The target is the molybdopterin converting factor small subunit from Cunninghamellaceae.

Target sequence: MGSVKVLYFARMADITKIASEQVELDPSLETVEDVLGVLLKKYDSDFAKLLDICMFAVDMEYVSRSHPLGPGQEMAIIPPVSGG

Starting antibody Fv, with the heavy chain (HC) and light chain (LC) each numbered sequentially: VH: QVQLVQSGAEVKKPGSSVKVSCKASGGSISDFIVSWVRQAPGQGLEWMGWIIPIFGVTNYAQKFQGRVIITADESSNTAYMELNSLKSEDTAVYYCAKGGNRRSAITGERGTGALDIWGQGTMVTVSS VL: DIVLTQTPLSLPVSLGDQASISCRSSQSLLDSNGNYYLHWYLQKPGQSPKLLIYKASNRFSGVPDRFSGSGSGTDFTLKISRVEAEDLGVYFCSQTYTMMGYTFGAGTKLELK

Predicted complex (target, then binder):
């Protein structure tokens, strides 16, 4: 089935302790929202709280949670950054 | 119509830093991904990095990691690129350009996926 | 990293000629939704690059229909059906398939014989 690469930035990478990971796809995983659901089972409440205020990008475009994802794509999870 | 207007040409000594500005008009800078691209005289285009201004998240090309700082200021509607420890090979025209629009995540309509509006460029000359 | 190889690097033409420029990617640029994330820019002398074709075959706003893009997978072509003086300059292909940023081909200079 293949996988998607999830990229973590800023505070999100601090929480996951990694800059990226592969999420294996199956027929039930079709969208950004579906992949986020997999990640929500893997990480704790700090991840979930921050995720609620994140934006998402695929192929250098901002996307909604309903955006389709398929094998070989990359999705960036973009949290707010303090200091500005 | 979005327009990007950059700061004027600069002459710098090796080892110094330069900070180029890119002011948006006709739209909010917080609405799109901003990239910086440079072009040495007679050469091709070289992507340096992008910023997502609404959150201040950046990503830099590995060649420039540690030397480039890209920032944005929503109150002035301006993005900035600072390049440190300048060398003669950093002599180039520096462009800012806009990519994807944040509204695509709201409406579901896809954009071009490309850099569709470019600034006029800023010549930076590094010489002793 | 995705490498884009343009050919030719220089393309001498007469006005009114057809012109064809090739861009080959080191890997497929096809996403799961059927889009090819390969774009074409024209840089006229002394100017910034301007977007011509996005996602392989879509003309950007204001681009004349004498410009067309095609291709699939790894092989992409930009065609100009009748070259005009304002078409002279350097053509770059570019990809945005990954979030690693933009990759550009080396450019093809379209110039008069």
């Amino acid at each position: 089935m293949g996988s998607v690469k999830v990229l973590y930035f800023a505070r999100m990478a601090d929480i996951t302790k990694i800059a990226s990971e592969q999420v294996e796809l199956d027929p039930s995983l079709e969208t950004v929202e579906d992949v986020l659901g997999v990640l929500l089972k893997k990480y704790d409440s700090d991840f979930a709280k921050l995720l609620d205020i994140c934006m998402f990008a695929v192929d250098m475009e901002y996307v909604s949670r309903s955006h389709p994802l398929g094998p070989g794509q990359e999705m960036a999870i973009i949290p707010p950054v303090s200091g500005g | 119509q979005v327009q990007l207007v950059q700061s004027g040409a600069e002459v710098k000594k090796p080892g110094s830093s330069v900070k180029v500005s890119c002011k948006a008009s006709g739209g909010s800078i917080s609405d799109f991904i901003v990239s910086w691209v440079r072009q040495a005289p007679g050469q091709g285009l070289e992507w340096m990095g992008w910023i997502i201004p609404i959150f201040g998240v950046t990503n830099y090309a590995q060649k420039f990691q540690g030397r480039v700082i890209i920032t944005a200021d929503e109150s002035s509607n301006t993005a900035y690129m600072e390049l440190n420890s300048l060398k003669s090979e950093d002599t180039a025209v520096y462009y800012c350009a806009k990519g994807g629009n944040r509204r695509s995540a709201i409406t579901g309509e896809r954009g071009t996926g490309a850099l569709d509006i470019w600034g006029q460029g800023t010549m930076v000359t590094v010489s002793s | 990293d995705i490498v884009l190889t343009q050919t030719p690097l220089s393309l001498p033409v007469s006005l009114g000629d057809q012109a064809s420029i090739s861009c080959r990617s080191s890997q497929s640029l096809l996403d799961s939704n059927g889009n090819y994330y390969l774009h074409w820019y024209l840089q006229k002398p002394g100017q910034s690059p301007k977007l011509l074709i996005y996602k392989a075959s879509n003309r950007f706003s204001g681009v004349p229909d004498r410009f067309s893009g095609s291709g699939s997978g790894t092989d992409f072509t930009l065609k100009i059906s009748r070259v005009e003086a304002e078409d002279l300059g350097v053509y770059f292909c570019s990809q945005t398939y990954t979030m690693m940023g933009y990759t550009f081909g080396a450019g093809t200079k379209l110039e008069l014989k």

All structures and effects on binding are computed predictions, not measurements.

Step 1 makes HC N101→S/A105→L/R110→Y. HC N101 grazes target Y62, HC A105 packs against target Y62 and V63, and HC R110 forms a salt bridge with target E61 and a hydrogen bond with H67. Predicted affinity goes down. The variant has no reliable pose, so losing the salt bridge is only a possible cause. The starting design remains the current lead.

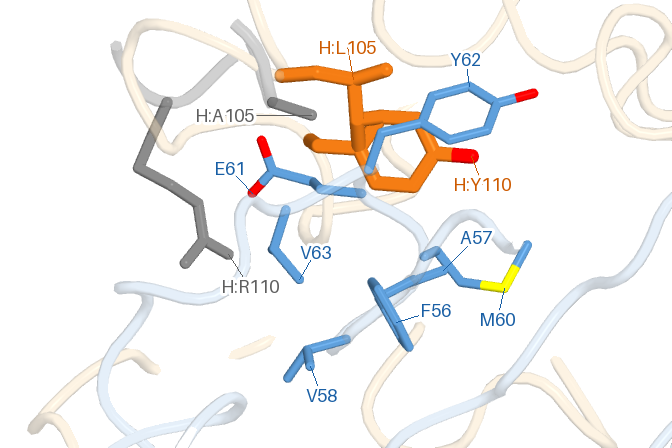
HC A105→L/R110→Y overlaid on the earlier pose near target E61, Y62 and V63, with old side chains gray, new ones orange and target residues blue. Here and below, any dashes link polar atoms that lie close in one sampled model; the description keeps to bonds found in a majority of the models.

Step 2, HC G100→Q, replaces a glycine in marginal contact with target M60 and Y62. The modelled hold on the target is looser, and the mutation is dropped. No dependable pose emerges; CDR-H3 may lack room for a side chain here or need glycine's flexibility.

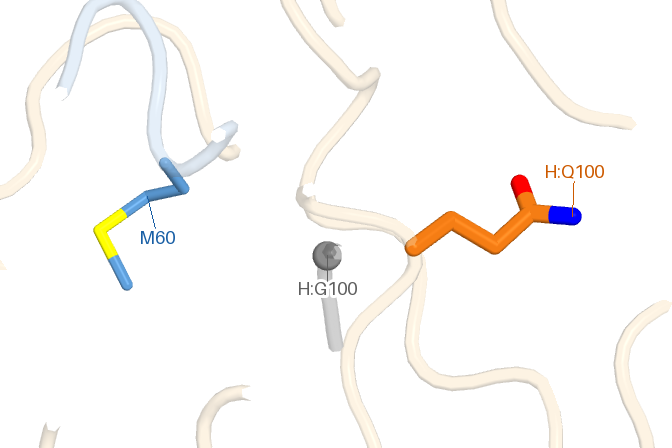
HC G100→Q overlaid on the earlier pose beside target M60.

Step 3 combines HC V57→A/A105→S with LC Y37→L. The original residues rest against target F9 and I78, Y62 and V63, and D59, respectively. The combination is predicted to be unfavorable and is discarded. With the pose uncertain, reduced nonpolar contact is a plausible cause that cannot be assigned to one mutation.

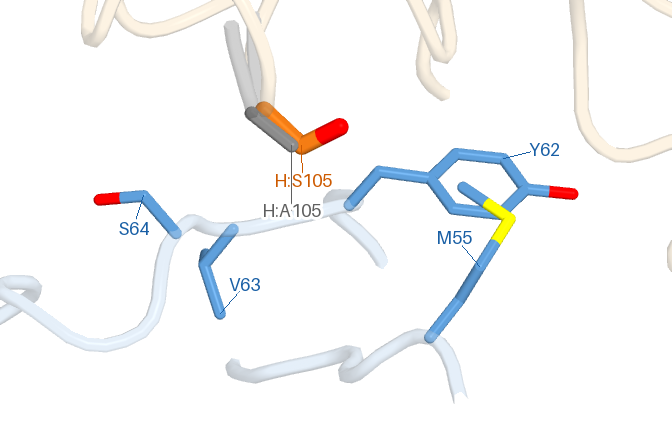
HC A105→S near target Y62, V63 and S64.

Step 4, HC I52→S, changes a CDR-H2 residue that packs against target Y62 and I78. The binder is expected to grip worse, and the current lead stands. The pose is unresolved, but a small polar serine probably cannot fill this hydrophobic site.

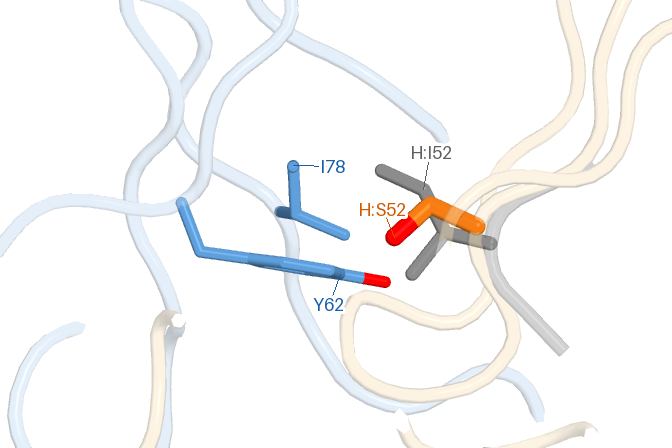
HC I52→S overlaid on the earlier pose near target Y62 and I78.

Step 5 makes HC F32→Y/A105→I and LC D31→R. HC F32 grazes target Y62, HC A105 contacts target Y62 and V63, and LC D31 lies near the like-charged target D59. Predicted affinity rises, and the variant becomes the current lead. HC Y32 hydrogen-bonds to target Y62 through its backbone, and HC I105 keeps alanine's partners. LC R31 forms salt bridges with target D59 and E74 and a hydrogen bond to the G72 backbone. Replacing repulsion with attraction likely helps, although no mutation is tested alone.

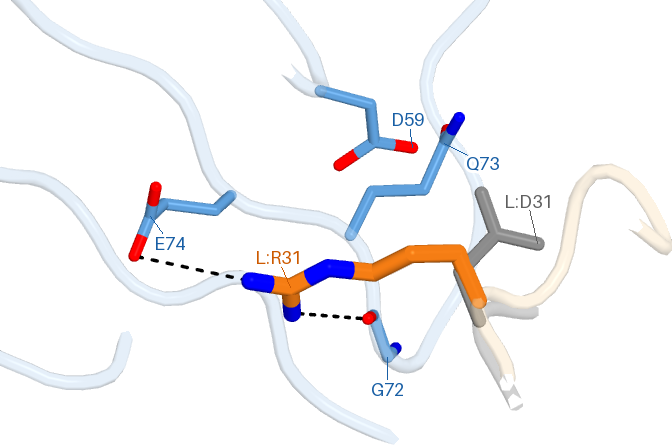
LC D31→R near target D59, G72 and E74, with the old binder overlaid on the new pose.

Step 6 introduces LC Y37→L alone, at a residue lying against target D59. The computed hold is tighter, and the mutation is carried forward. Leucine retains that contact, while LC M100 gains target F9, LC S32 gains packing on target P71, and HC V57 exchanges target F9 and P79 for A10. The smaller side chain may let the interface settle differently, which suggests that it was not the liability in step 3.

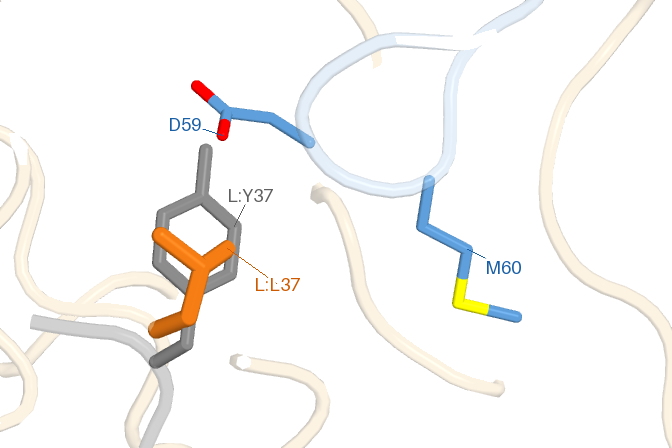
LC Y37→L beside target D59 and M60.

Step 7 pairs HC I105→T with LC S32→R. The isoleucine contacts target Y62 and V63, and the serine packs against target P71 and hydrogen-bonds to its backbone. The predicted effect is unfavorable, so neither is kept. Threonine retains both partners with less nonpolar surface, while arginine lies against target G70 and P71 without the hydrogen bond. Either change could be responsible.

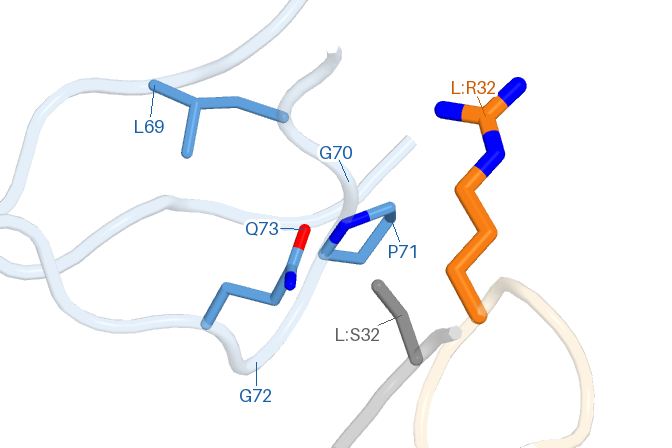
LC S32→R near target G70, P71 and G72.

Step 8, HC I52→S/I105→S, replaces two isoleucines that both touch target Y62, along with I78 and V63, respectively. The modelled grip is far worse, and the variant is set aside. No pose is convincing, but stripping hydrophobic contact from around target Y62 is a likely cause, consistent with step 4.

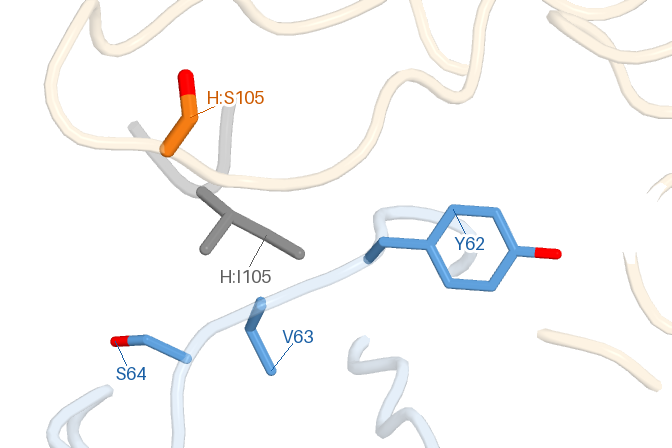
HC I105→S near target Y62, V63 and S64.

Step 9 is HC F55→Y. The phenylalanine packs against target C54, M55, I78, P79 and P80, and its backbone hydrogen-bonds to that of V81. Predicted affinity falls sharply, and phenylalanine stays. The variant cannot be placed with confidence; this largely nonpolar site may offer neither space nor a partner for the added hydroxyl.

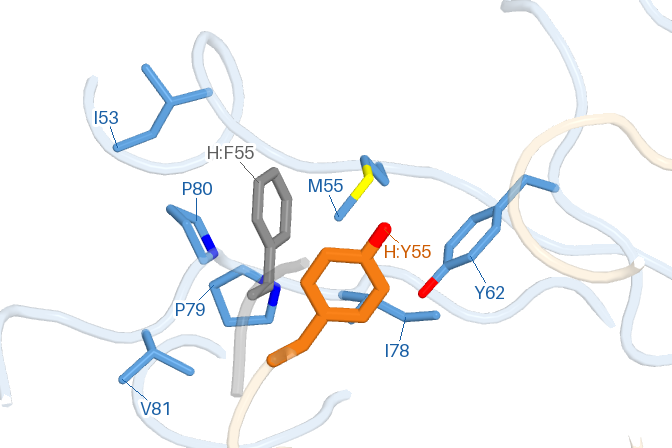
HC F55→Y among target M55, I78, P79, P80 and V81.

Step 10 makes LC R31→S/S32→G. The arginine has a salt bridge to target D59 and contacts with G72 and Q73, while the serine engages target P71. The hold is predicted to tighten, giving a new current lead. LC S31 hydrogen-bonds to target D59 and Q73, LC G32 only skims target G70 to Q73, and HC V57 regains target F9 and P79. Smaller residues may help CDR-L1 fit this target loop, and a positive charge at LC 31 appears dispensable.

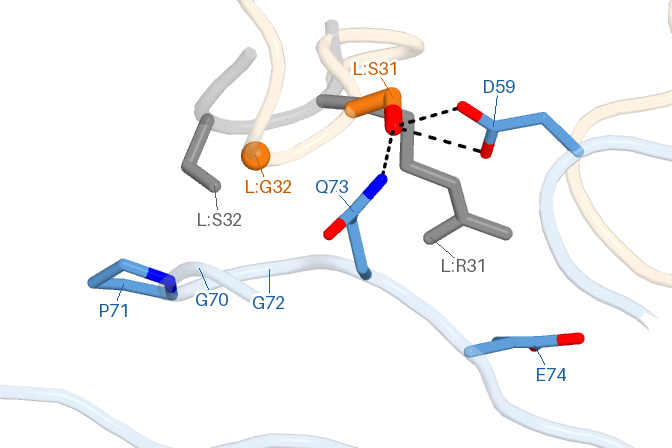
LC R31→S/S32→G near target D59 and G70 to E74.

Step 11 is HC N59→D/S104→R. The asparagine rests on target F9, and the serine hydrogen-bonds to the target Y62 backbone. The pair is computed to be unfavorable and is not retained. HC R104 trades that bond for a salt bridge with target E61, and HC D59 stays against target F9. The lost hydrogen bond or a charge beside the aromatic ring may outweigh the new ion pair.

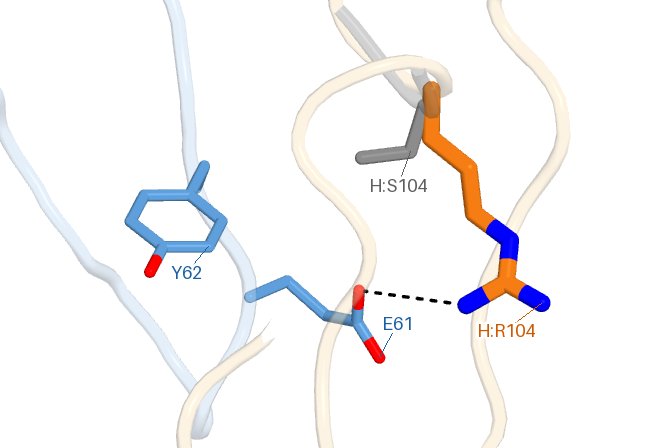
HC S104→R near target E61 and Y62.

Step 12 makes HC D31→F/I52→T/G99→I. HC D31 and G99 lightly touch target Y62 and M60, respectively, and HC I52 contacts target Y62 and I78. The binder is predicted to grip much worse, leaving the current lead unchanged. HC F31 and T52 keep the same partners and HC I99 packs against target M60, but HC R102 loses target M55 and Y62, and HC I105 loses target V63. Bulk at HC 99 may displace CDR-H3, and the more polar residue at HC 52 may also contribute.

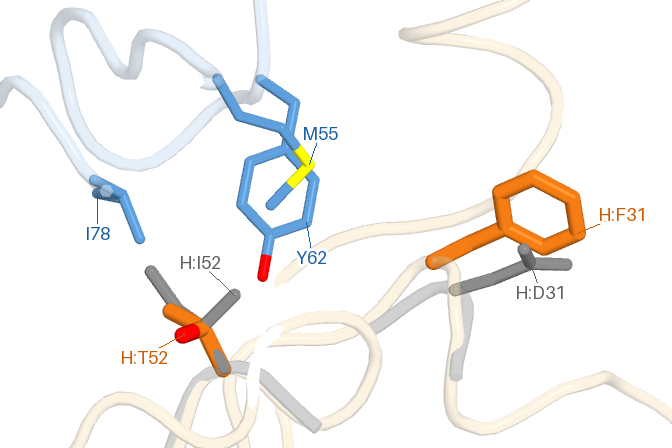
HC I52→T/D31→F near target M55, Y62 and I78.

Step 13 combines HC I106→E with LC S31→R. The isoleucine has no consistent target contact, and the serine hydrogen-bonds to target D59 and Q73. Predicted affinity goes up, and both mutations enter the current lead. LC R31 forms a salt bridge with target E74. The backbone of LC G32 now hydrogen-bonds to that of target G72, and those of HC T112 and G113 bond to target E61. Arginine may fit better with glycine as its neighbor. HC E106 also lacks a stable contact, so its share is unexplained.

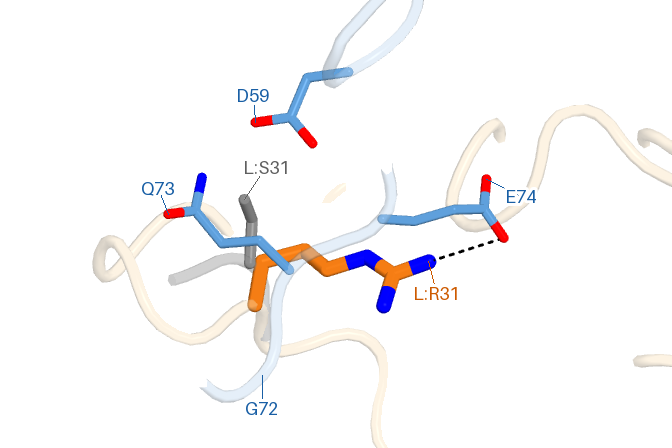
LC S31→R near target D59, Q73 and E74.

Step 14 pairs HC I33→V with LC N33→D. The isoleucine packs against target M60 and Y62, and the asparagine hydrogen-bonds to target D59 and touches Q73. The modelled hold is much looser, and both are dropped. HC V33 no longer reaches target M60, LC D33 puts a negative charge beside target D59, and LC N35 loses its hydrogen bond to that residue. Repulsion and reduced packing probably both play a part.

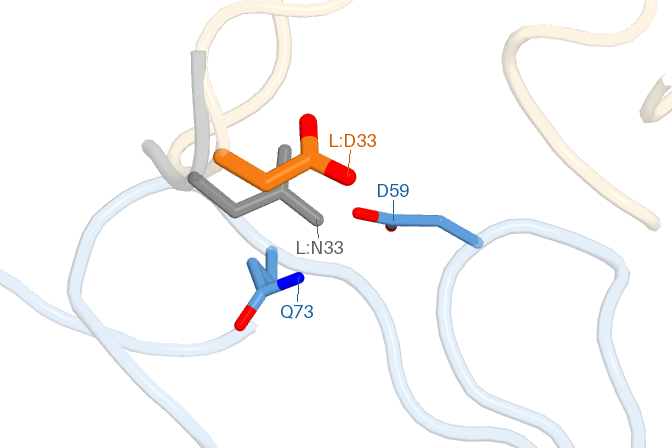
LC N33→D near target D59 and Q73.

Step 15 makes HC I52→Y and LC Y97→R. The isoleucine contacts target Y62 and I78, while the tyrosine only brushes target E74. The predicted effect is strongly unfavorable, and the current lead stands. No reliable pose is found. Tyrosine may be too large for HC 52, though the LC mutation cannot be excluded as the cause.

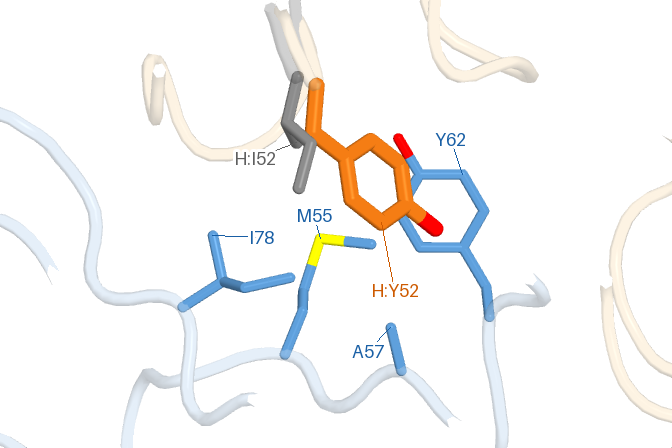
HC I52→Y overlaid on the earlier pose near target M55, Y62 and I78.

The best design overall comes from step 13 and carries HC F32→Y/A105→I/I106→E and LC D31→R/S32→G/Y37→L. Its interface is modelled with confidence, and its predicted binding is far better than that of the starting design.

Final sequence: VH: QVQLVQSGAEVKKPGSSVKVSCKASGGSISDYIVSWVRQAPGQGLEWMGWIIPIFGVTNYAQKFQGRVIITADESSNTAYMELNSLKSEDTAVYYCAKGGNRRSIETGERGTGALDIWGQGTMVTVSS VL: DIVLTQTPLSLPVSLGDQASISCRSSQSLLRGNGNYLLHWYLQKPGQSPKLLIYKASNRFSGVPDRFSGSGSGTDFTLKISRVEAEDLGVYFCSQTYTMMGYTFGAGTKLELK

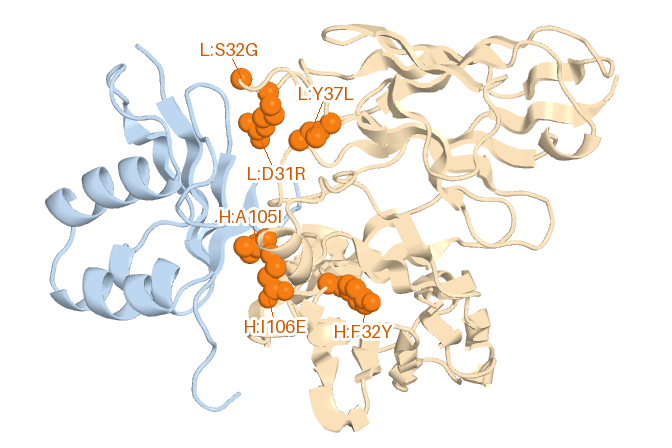
The final complex, with the target pale blue, the binder pale orange and side chains that differ from the start shown as orange spheres.

The predictions favor closely fitting hydrophobic side chains over the target's nonpolar surface: phenylalanine at HC 55 against M55 and I78 to P80, isoleucine at HC 52 against Y62 and I78, and, on evidence from combined mutations only, isoleucines at HC 33 and 105 around M60, Y62 and V63. Leucine is preferred to tyrosine at LC 37.

Around the acidic target residues D59 and E74, they favor positive or neutral hydrogen-bond donors, namely arginine or serine at LC 31 and asparagine at LC 33, with a compact glycine at LC 32. Target E61 is engaged by the CDR-H3 backbone. They disfavor acidic residues near target D59, polar replacements at HC 52, a hydroxyl on HC F55, and bulk at HC 100 and possibly HC 99.